Antibody Fv mutations against a Niastella helix-turn-helix domain protein

The target is a helix-turn-helix domain protein from Niastella.

Target sequence: MDSQKYTQLLEQFGKRFKQVRKEKGKTQLDIEVATGINNGDISRIENGKTNIEFITIAKLAEVLDVEMVELFHFETSISKKEKGSVQVNRTAKKKE

Starting Fv, with each chain numbered sequentially: VH: QVQLVQSGAEVKKPGSSVKVSCKASGGRFSSRSISWVRQAPGQGLEWMGGILLIADRANYAQKFQGRVTITADESTSTAYMELSSLRSEDTAVYYCARLWRYTRGRDGIWGQGTMVTVSS VL: DIQMTQSPSTLSASVGDRVTITCRASRDIRNDLAWYQQKPGKAPKLLIYLASRLQSGVPSRFSGSGSGTEFTLTISSLQPDDFATYYCQQNFNFPSITFGGGTKVEIK

Co-folded model of the target and the binder:
Amino acid sequence: MDSQKYTQLLEQFGKRFKQVRKEKGKTQLDIEVATGINNGDISRIENGKTNIEFITIAKLAEVLDVEMVELFHFETSISKKEKGSVQVNRTAKKKE
Amino acid sequence: QVQLVQSGAEVKKPGSSVKVSCKASGGRFSSRSISWVRQAPGQGLEWMGGILLIADRANYAQKFQGRVTITADESTSTAYMELSSLRSEDTAVYYCARLWRYTRGRDGIWGQGTMVTVSS
Amino acid sequence: DIQMTQSPSTLSASVGDRVTITCRASRDIRNDLAWYQQKPGKAPKLLIYLASRLQSGVPSRFSGSGSGTEFTLTISSLQPDDFATYYCQQNFNFPSITFGGGTKVEIK
């Protein structure tokens, strides 16, 4: 298993999720209260320590009031290598 | 185009309960939340609570905590709001809504409102 | 909870007037603010989202500005169809939502 490849991806997702959470002014506890997702699990997600179920990602997007695609606005090793062959137009969906 | 269609007007006695329904017409719930907002005659808009449809978890305004229950049935695309221990000051029009959220598109959709009158 | 304070509660104006309504949040809500218009017997209608973005189908005489704690809705030239009650709504601490108390715009 190429655990370093997957660890970097999970860390990038966790960092992006944390960024969006902070932009929305929410603590990890706020998300637990609203969704029932354990605060410790949220912390592990943010730190890239766990593989995330798809439905959990959907719940996180729901409570943050963003489209799921917003949680994937980060670059991967694969995306960086193929940047010149794949064009993805991004528009701001929220004010920063 | 999705529309929110609410149940009809109700007249209730003090101390009873009312349950108002809100059905998404023209599709399934596409929003991840439904809110309930009431408006007493001549008064402003008052958020009562809402439900996160994916998390299946209701959240309530503190004023209504303990008296309001919000649920949803995804199979019928219908949300419900039940208010218990009714008093005369609960006389109001009750709206379900997909209130504006951070993302554009299908938000800002309101039901037609349900008049609930509480009188002896 | 975030408190939203709207002012004035009522204003009288004539057709053609420039109308400004204000909304103050009890804490920084960034630009997570919407404006609604409501006419008697009708559900509210979304006018402005993200503090300054005009909803599709809303006349360009409506505009919104502000960020943080201070927000304004402006009607550049009041029309007969604009006599209504206007509400601000914060979405910053979603799923908790708060409306302002409303501003009724009446014919002078």
């Amino acid at each position: 298993m190429d655990s370093q490849k997957y660890t970097q991806l999970l860390e990038q997702f966790g960092k992006r999720f944390k960024q969006v959470r902070k932009e929305k002014g929410k603590t990890q506890l706020d998300i637990e209260v609203a969704t029932g997702i354990n605060n410790g699990d949220i912390s592990r997600i943010e730190n890239g320590k766990t593989n995330i179920e798809f439905i959990t990602i959907a719940k996180l997007a729901e409570v943050l009031d963003v489209e799921m695609v917003e949680l994937f606005h980060f670059e991967t090793s694969i995306s960086k290598k193929e940047k010149g062959s794949v064009q993805v137009n991004r528009t701001a969906k929220k004010k920063e | 185009q999705v529309q929110l269609v609410q149940s009809g007007a109700e007249v209730k006695k003090p101390g009873s309960s009312v349950k108002v329904s809100c059905k998404a017409s023209g599709g399934r719930f596409s929003s991840r939340s439904i809110s309930w907002v009431r408006q007493a005659p001549g008064q402003g808009l008052e958020w009562m609570g809402g439900i996160l449809l994916i998390a299946d978890r209701a959240n309530y305004a503190q004023k209504f905590q303990g008296r309001v229950t919000i649920t949803a049935d995804e199979s019928t695309s219908t949300a419900y709001m039940e208010l218990s221990s009714l008093r005369s000051e609960d006389t109001a029009v009750y709206y379900c809504a997909r209130l504006w959220r951070y993302t554009r598109g299908r938000d800002g959709i309101w039901g037609q409102g349900t008049m609930v009158t509480v009188s002896s | 909870d975030i408190q939203m304070t709207q002012s004035p509660s009522t204003l009288s104006a004539s057709v053609g007037d420039r109308v400004t309504i204000t909304c103050r949040a009890s804490r920084d809500i960034r630009n997570d603010l919407a404006w609604y218009q409501q006419k008697p017997g009708k559900a509210p209608k979304l006018l402005i989202y993200l503090a300054s973005r005009l909803q599709s189908g809303v006349p360009s005489r409506f505009s919104g500005s502000g960020s943080g704690t201070e927000f304004t809705l402006t009607i550049s030239s009041l029309q007969p169809d604009d006599f209504a009650t206007y509400y601000c709504q914060q979405n910053f601490n979603f799923p908790s939502i708060t409306f302002g108390g409303g501003t009724k715009v009446e014919i002078k």

All structures and outcomes here are computed predictions, not laboratory measurements.

Trial 1. Light-chain N93S shortens a CDR-L3 residue that only grazes target K26. With this mutation, the starting design is predicted to be outperformed as a binder. Serine grazes K26 much as asparagine did, and light-chain R30 loses its hydrogen bond to the backbone of target E23, so the contacts do not explain the gain. The variant becomes the template, the best design so far and the basis for further mutations.

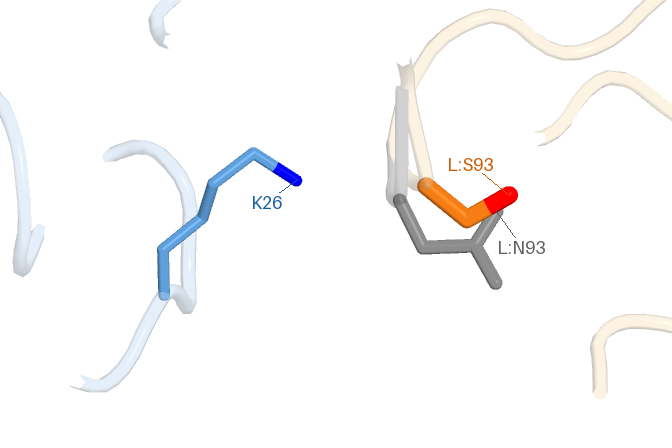
Light-chain N93S beside target K26, with the old side chain gray, the new one orange and target residues blue. These views use one predicted model apiece and draw its polar contacts as dashes; the discussion ignores those that don't recur across predictions.

Trial 2. Heavy-chain L52A and Y102L are made together. L52, in CDR-H2, rests against target A34, E62 and V63, while Y102, in CDR-H3, contacts target D65 and V66 and hydrogen-bonds to D65 through its own backbone. The pair renders the binder less sticky in the prediction, and the template is kept. The variant cannot be placed reliably on the target. Alanine may leave a gap where leucine covered the helical surface, but the two mutations cannot be judged separately.

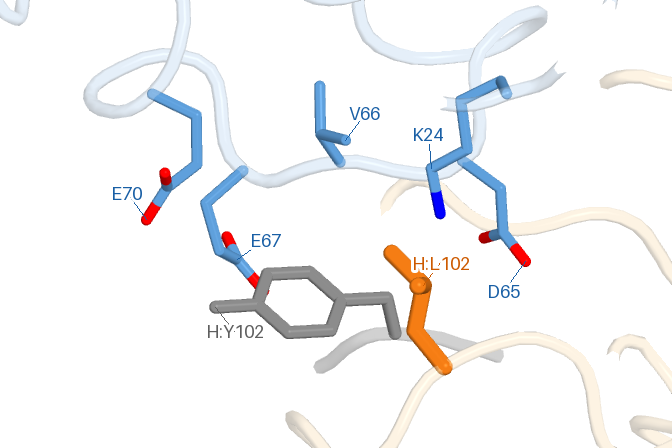
Heavy-chain Y102L with target K24, D65, V66, E67 and E70.

Trial 3. Light-chain F94D replaces a CDR-L3 ring that lies against target V63 and D65, at a position whose backbone hydrogen-bonds to target K26. Following this mutation, the modelled complex is far less stable, and the template stands. No dependable binding geometry emerges. Aspartate probably fails to cover V63 as the ring does, and it would bring a negative charge close to D65.

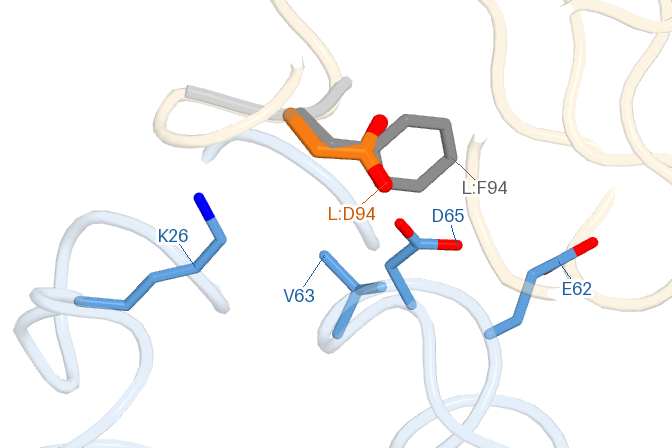
Light-chain F94D with target K26, E62, V63 and D65.

Trial 4. Heavy-chain R101S is combined with light-chain R30Y. R101, in CDR-H3, leans on target D65 and forms a salt bridge with it, while R30, in CDR-L1, now only brushes target E23. If both go ahead, the template is expected to remain the better binder by a wide margin, so neither is kept. The variant's placement is uncertain. It gives up positive charge near acidic target residues, but the result does not show whether that matters or which mutation is responsible.

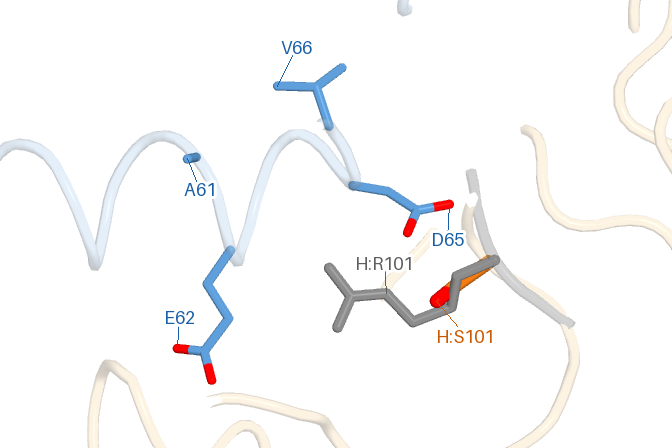
Heavy-chain R101S with target A61, E62, D65 and V66.

Trial 5. Light-chain N91D alters a CDR-L3 residue that hydrogen-bonds to target D65. The mutation makes the binder less sticky in the model and is dropped. There is no trustworthy pose to inspect, but the chemistry suggests a reason. Asparagine can donate a hydrogen bond to a carboxylate, whereas aspartate, though almost the same shape, normally cannot and would repel it.

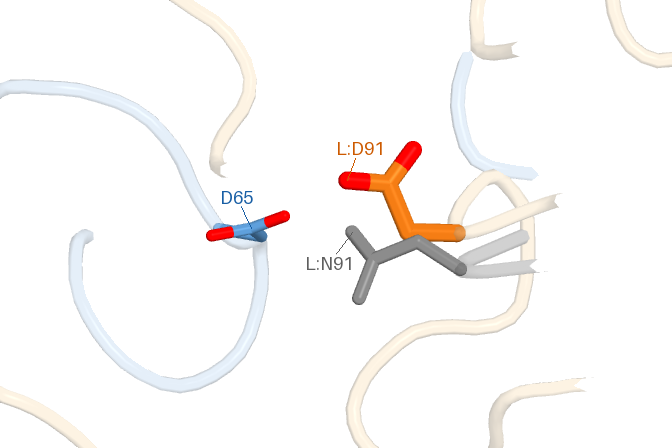
Light-chain N91D beside target D65.

Trial 6. Light-chain F94Y adds a hydroxyl to the ring that sits on target V63 and D65. After this change, the complex is predicted to be much less stable, and the template is unchanged. The variant finds no convincing position on the target. Aromatic character alone is evidently not enough: the site may have no room for the hydroxyl, or may bury it without a hydrogen-bond partner.

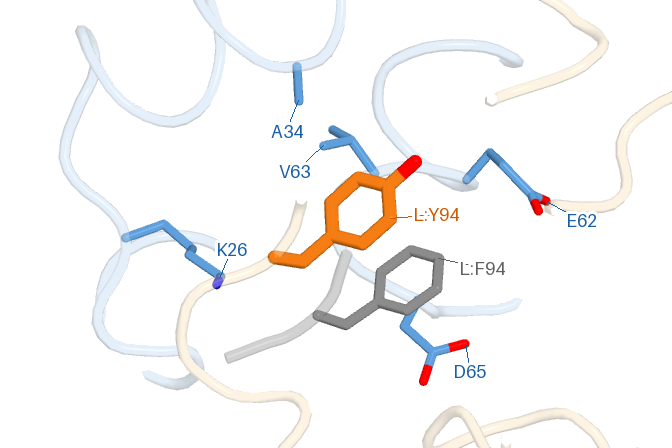
Light-chain F94Y with target K26, A34, E62, V63 and D65.

Trial 7. Heavy-chain L53I is paired with light-chain F94S. L53, in CDR-H2, hydrogen-bonds through its backbone to target E62, and F94 supplies the ring against target V63 and D65. With both in place, the template is predicted to be by far the better binder, and it is retained. The variant's binding mode is unresolved. Loss of the ring is a plausible cause, given the other mutations at light-chain 94, although branched isoleucine could also disturb the CDR-H2 backbone.

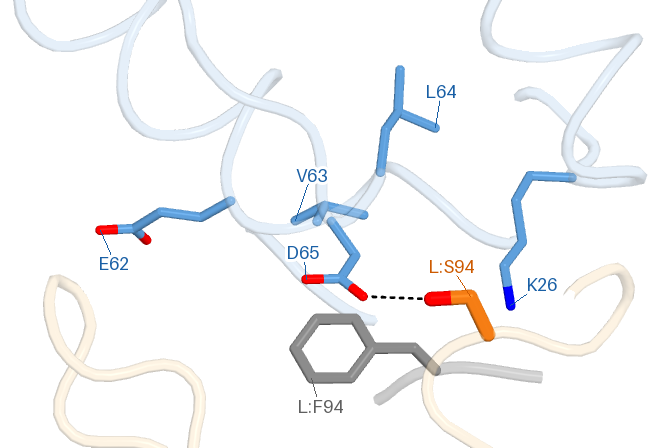
Light-chain F94S with target K26, E62, V63, L64 and D65.

Trial 8. Heavy-chain R101G removes the side chain that lies along target D65 and salt-bridges to it. The mutation renders the binder stickier in the prediction, and this variant becomes the template. Glycine scarcely reaches D65, but heavy-chain Y102 now contacts target K24, and heavy-chain T103 settles against target D65 and V66. Less bulk or more backbone freedom may let CDR-H3 fit more closely. The salt bridge is therefore dispensable in the model, and its loss alone is unlikely to explain trial 4.

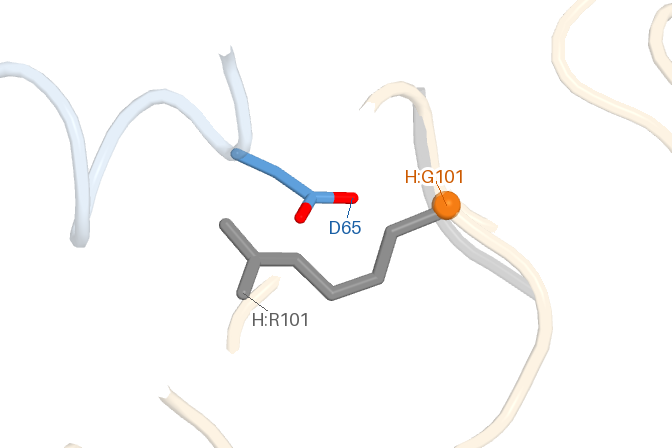
Heavy-chain R101G beside target D65.

Trial 9. Heavy-chain Y102R replaces a ring that touches target K24 and D65, at a position whose backbone hydrogen-bonds to D65. Following this mutation, the computed complex is more stable, and arginine is carried forward. The backbone bond survives, and heavy-chain A55 gains contact with target K59. Arginine also puts a positive charge near target K24, which should be unfavorable, so the local contacts leave the improvement largely unexplained.

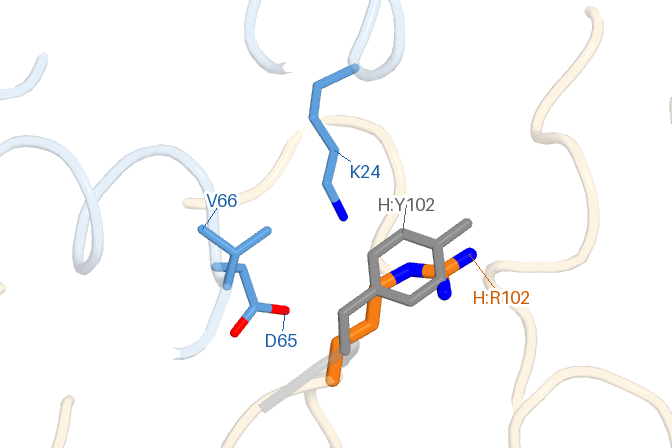
Heavy-chain Y102R with target K24, D65 and V66.

Trial 10. Light-chain S93I puts a branched, nonpolar side chain where serine lightly touches target K26. If it goes ahead, the template is expected to be much the better binder, so serine stays. Isoleucine presses against target K26 and D30, and the Fv shifts. Heavy-chain W100 reaches target D65 and the backbone of light-chain F92 bonds to K26, but heavy-chain L52 leaves target E62 and V63, and heavy-chain L53 loses its backbone bond to E62. The new contacts appear to come at the expense of a more valuable CDR-H2 fit.

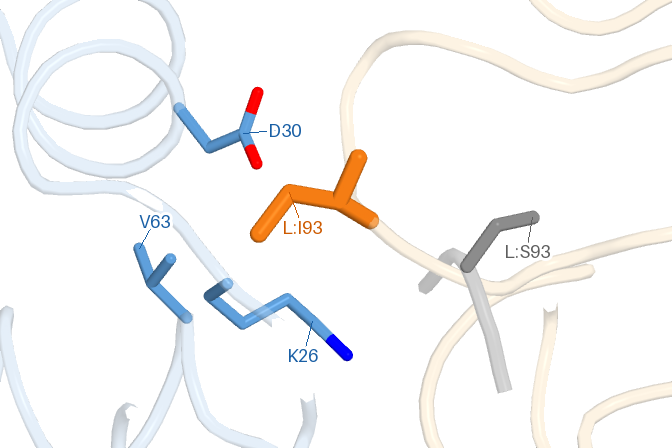
Light-chain S93I with target K26, D30 and V63.

Trial 11. Heavy-chain W100K and R102N are made together in CDR-H3. W100 has no consistent target contact, while R102 sits near the like charge of target K24 and bonds to target D65 through its backbone. The pair makes the binder stickier in the model, and both mutations enter the template. K100 also lacks a steady contact. N102 keeps the backbone bond, nestles against D65 and adds a side-chain hydrogen bond to it, while heavy-chain T103 loses its own bond to D65. Heavy-chain R106 now touches D65, and the backbone of light-chain F92 bonds to target K26. A neutral donor plausibly suits the space between K24 and D65, but lysine may also contribute, and neither mutation is tested alone.

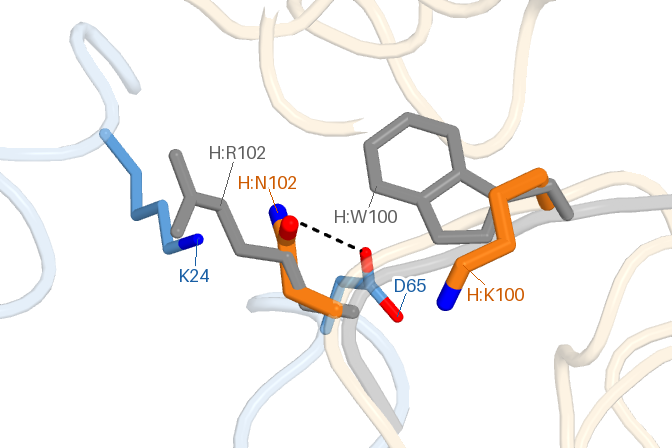
Heavy-chain R102N and W100K with target K24 and D65.

Trial 12. Heavy-chain S31I is combined with light-chain F94D. S31, in CDR-H1, just brushes target E62, while F94 still covers target V63 and D65 and bonds to target K26 through its backbone. Following these mutations, the predicted complex is far less stable, and the template is kept. The variant has no reliable pose. F94D was similarly costly alone in trial 3 and could account for this result, which leaves the effect of S31I unknown.

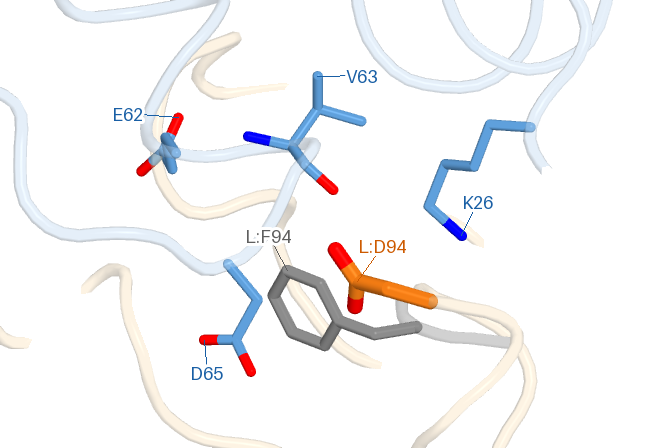
Light-chain F94D with target K26, E62, V63 and D65.

Trial 13. Heavy-chain S33G and G101R are made together. S33, in CDR-H1, makes no lasting target contact, and G101 lies at the fringe of target D65. If both go ahead, the template is predicted to remain far the better binder, so neither is adopted. G33 has no steady contact either. R101 regains its packing and salt bridge with D65 and bonds to the backbone of target E62. However, heavy-chain N102 loses its side-chain bond to D65, heavy-chain R106 no longer rests on D65, and heavy-chain L52 leaves target V63. Arginine may crowd out better contacts, in keeping with trial 8, though S33G could share the responsibility.

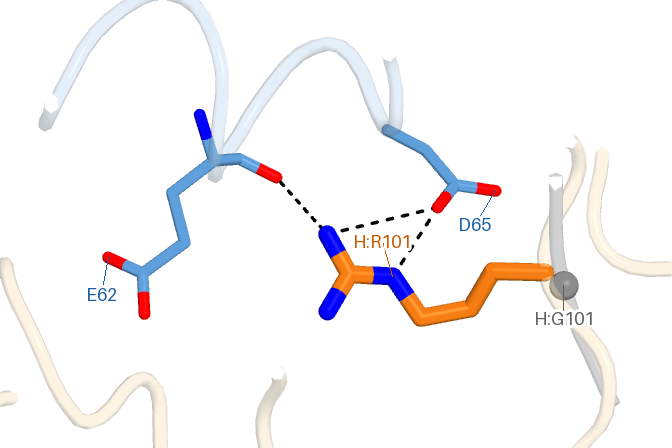
Heavy-chain G101R with target E62 and D65.

Trial 14. Light-chain S93D introduces a negative charge at the position that skims target K26. The mutation leaves the binder about as sticky as before in the prediction, and the template keeps serine. Aspartate also only skims K26, with no salt bridge, and the backbone bond from light-chain F92 to K26 disappears. This position seems to tolerate a small polar residue without gaining anything from an opposite charge.

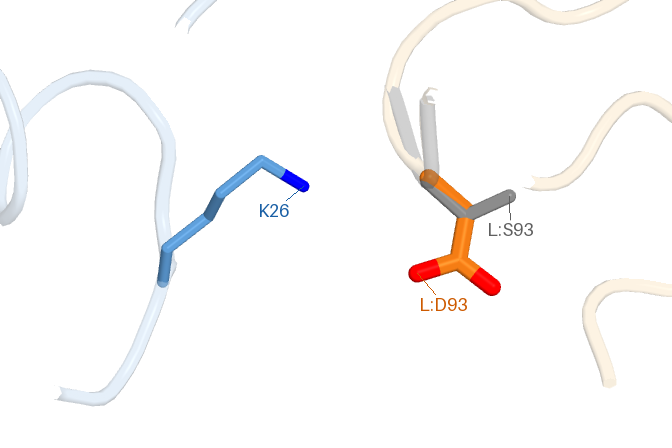
Light-chain S93D beside target K26.

Trial 15. Heavy-chain R32F replaces a CDR-H1 arginine that hydrogen-bonds to the backbone of target V66. After this mutation, the modelled complex is much less stable, and the template stands. The ring cannot make that bond and lies against target E62 instead. E62 gains a backbone bond from heavy-chain S33 and a salt bridge with heavy-chain K100, but loses those from the backbones of heavy-chain L53 and I54. Heavy-chain A55 also parts from target K59. As in trial 10, the new contacts seem a poor exchange for the CDR-H2 grip.

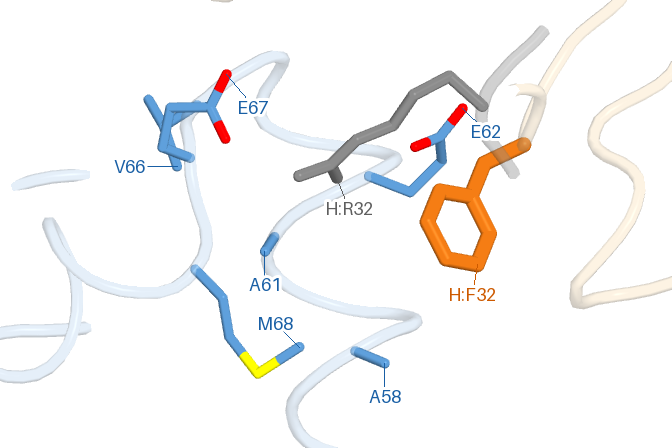
Heavy-chain R32F with target A58, A61, E62, V66, E67 and M68.

The best design overall is the template from trial 11, carrying heavy-chain W100K, R101G and Y102N and light-chain N93S. It is predicted to bind far better than the starting design, and its interface is modelled with confidence.

Final sequence: VH: QVQLVQSGAEVKKPGSSVKVSCKASGGRFSSRSISWVRQAPGQGLEWMGGILLIADRANYAQKFQGRVTITADESTSTAYMELSSLRSEDTAVYYCARLKGNTRGRDGIWGQGTMVTVSS VL: DIQMTQSPSTLSASVGDRVTITCRASRDIRNDLAWYQQKPGKAPKLLIYLASRLQSGVPSRFSGSGSGTEFTLTISSLQPDDFATYYCQQNFSFPSITFGGGTKVEIK

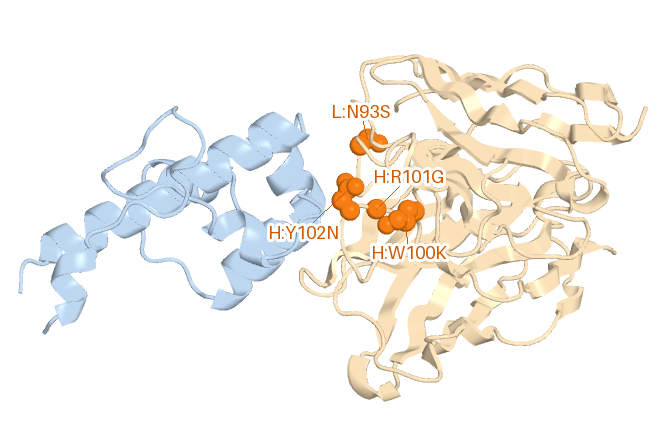
The whole final complex, with the target pale blue, the binder pale orange and side chains that differ from the start as orange spheres.

Against this target, the predictions favor an interface built around its acidic E62 and D65. E62 takes hydrogen bonds from the backbone of heavy-chain L53, I54 and A55. Nonpolar side chains at heavy-chain 52, 54 and 55 cover the nearby helical surface, including target A34, T35, K59 and V63, and heavy-chain R57 bonds to the backbone of target V33. Target D65 is best served by neutral donors, light-chain N91 and heavy-chain N102, with a salt bridge from heavy-chain R106 and glycine making room at heavy-chain 101.

The predictions also favor phenylalanine at light-chain 94 against target V63, arginine at heavy-chain 32 to reach the backbone of target V66, and a small polar residue at light-chain 93. They disfavor acidic side chains facing D65, even an added hydroxyl on light-chain F94, and bulky nonpolar replacements at light-chain 93 or heavy-chain 32 that gain local contacts while loosening CDR-H2 from E62.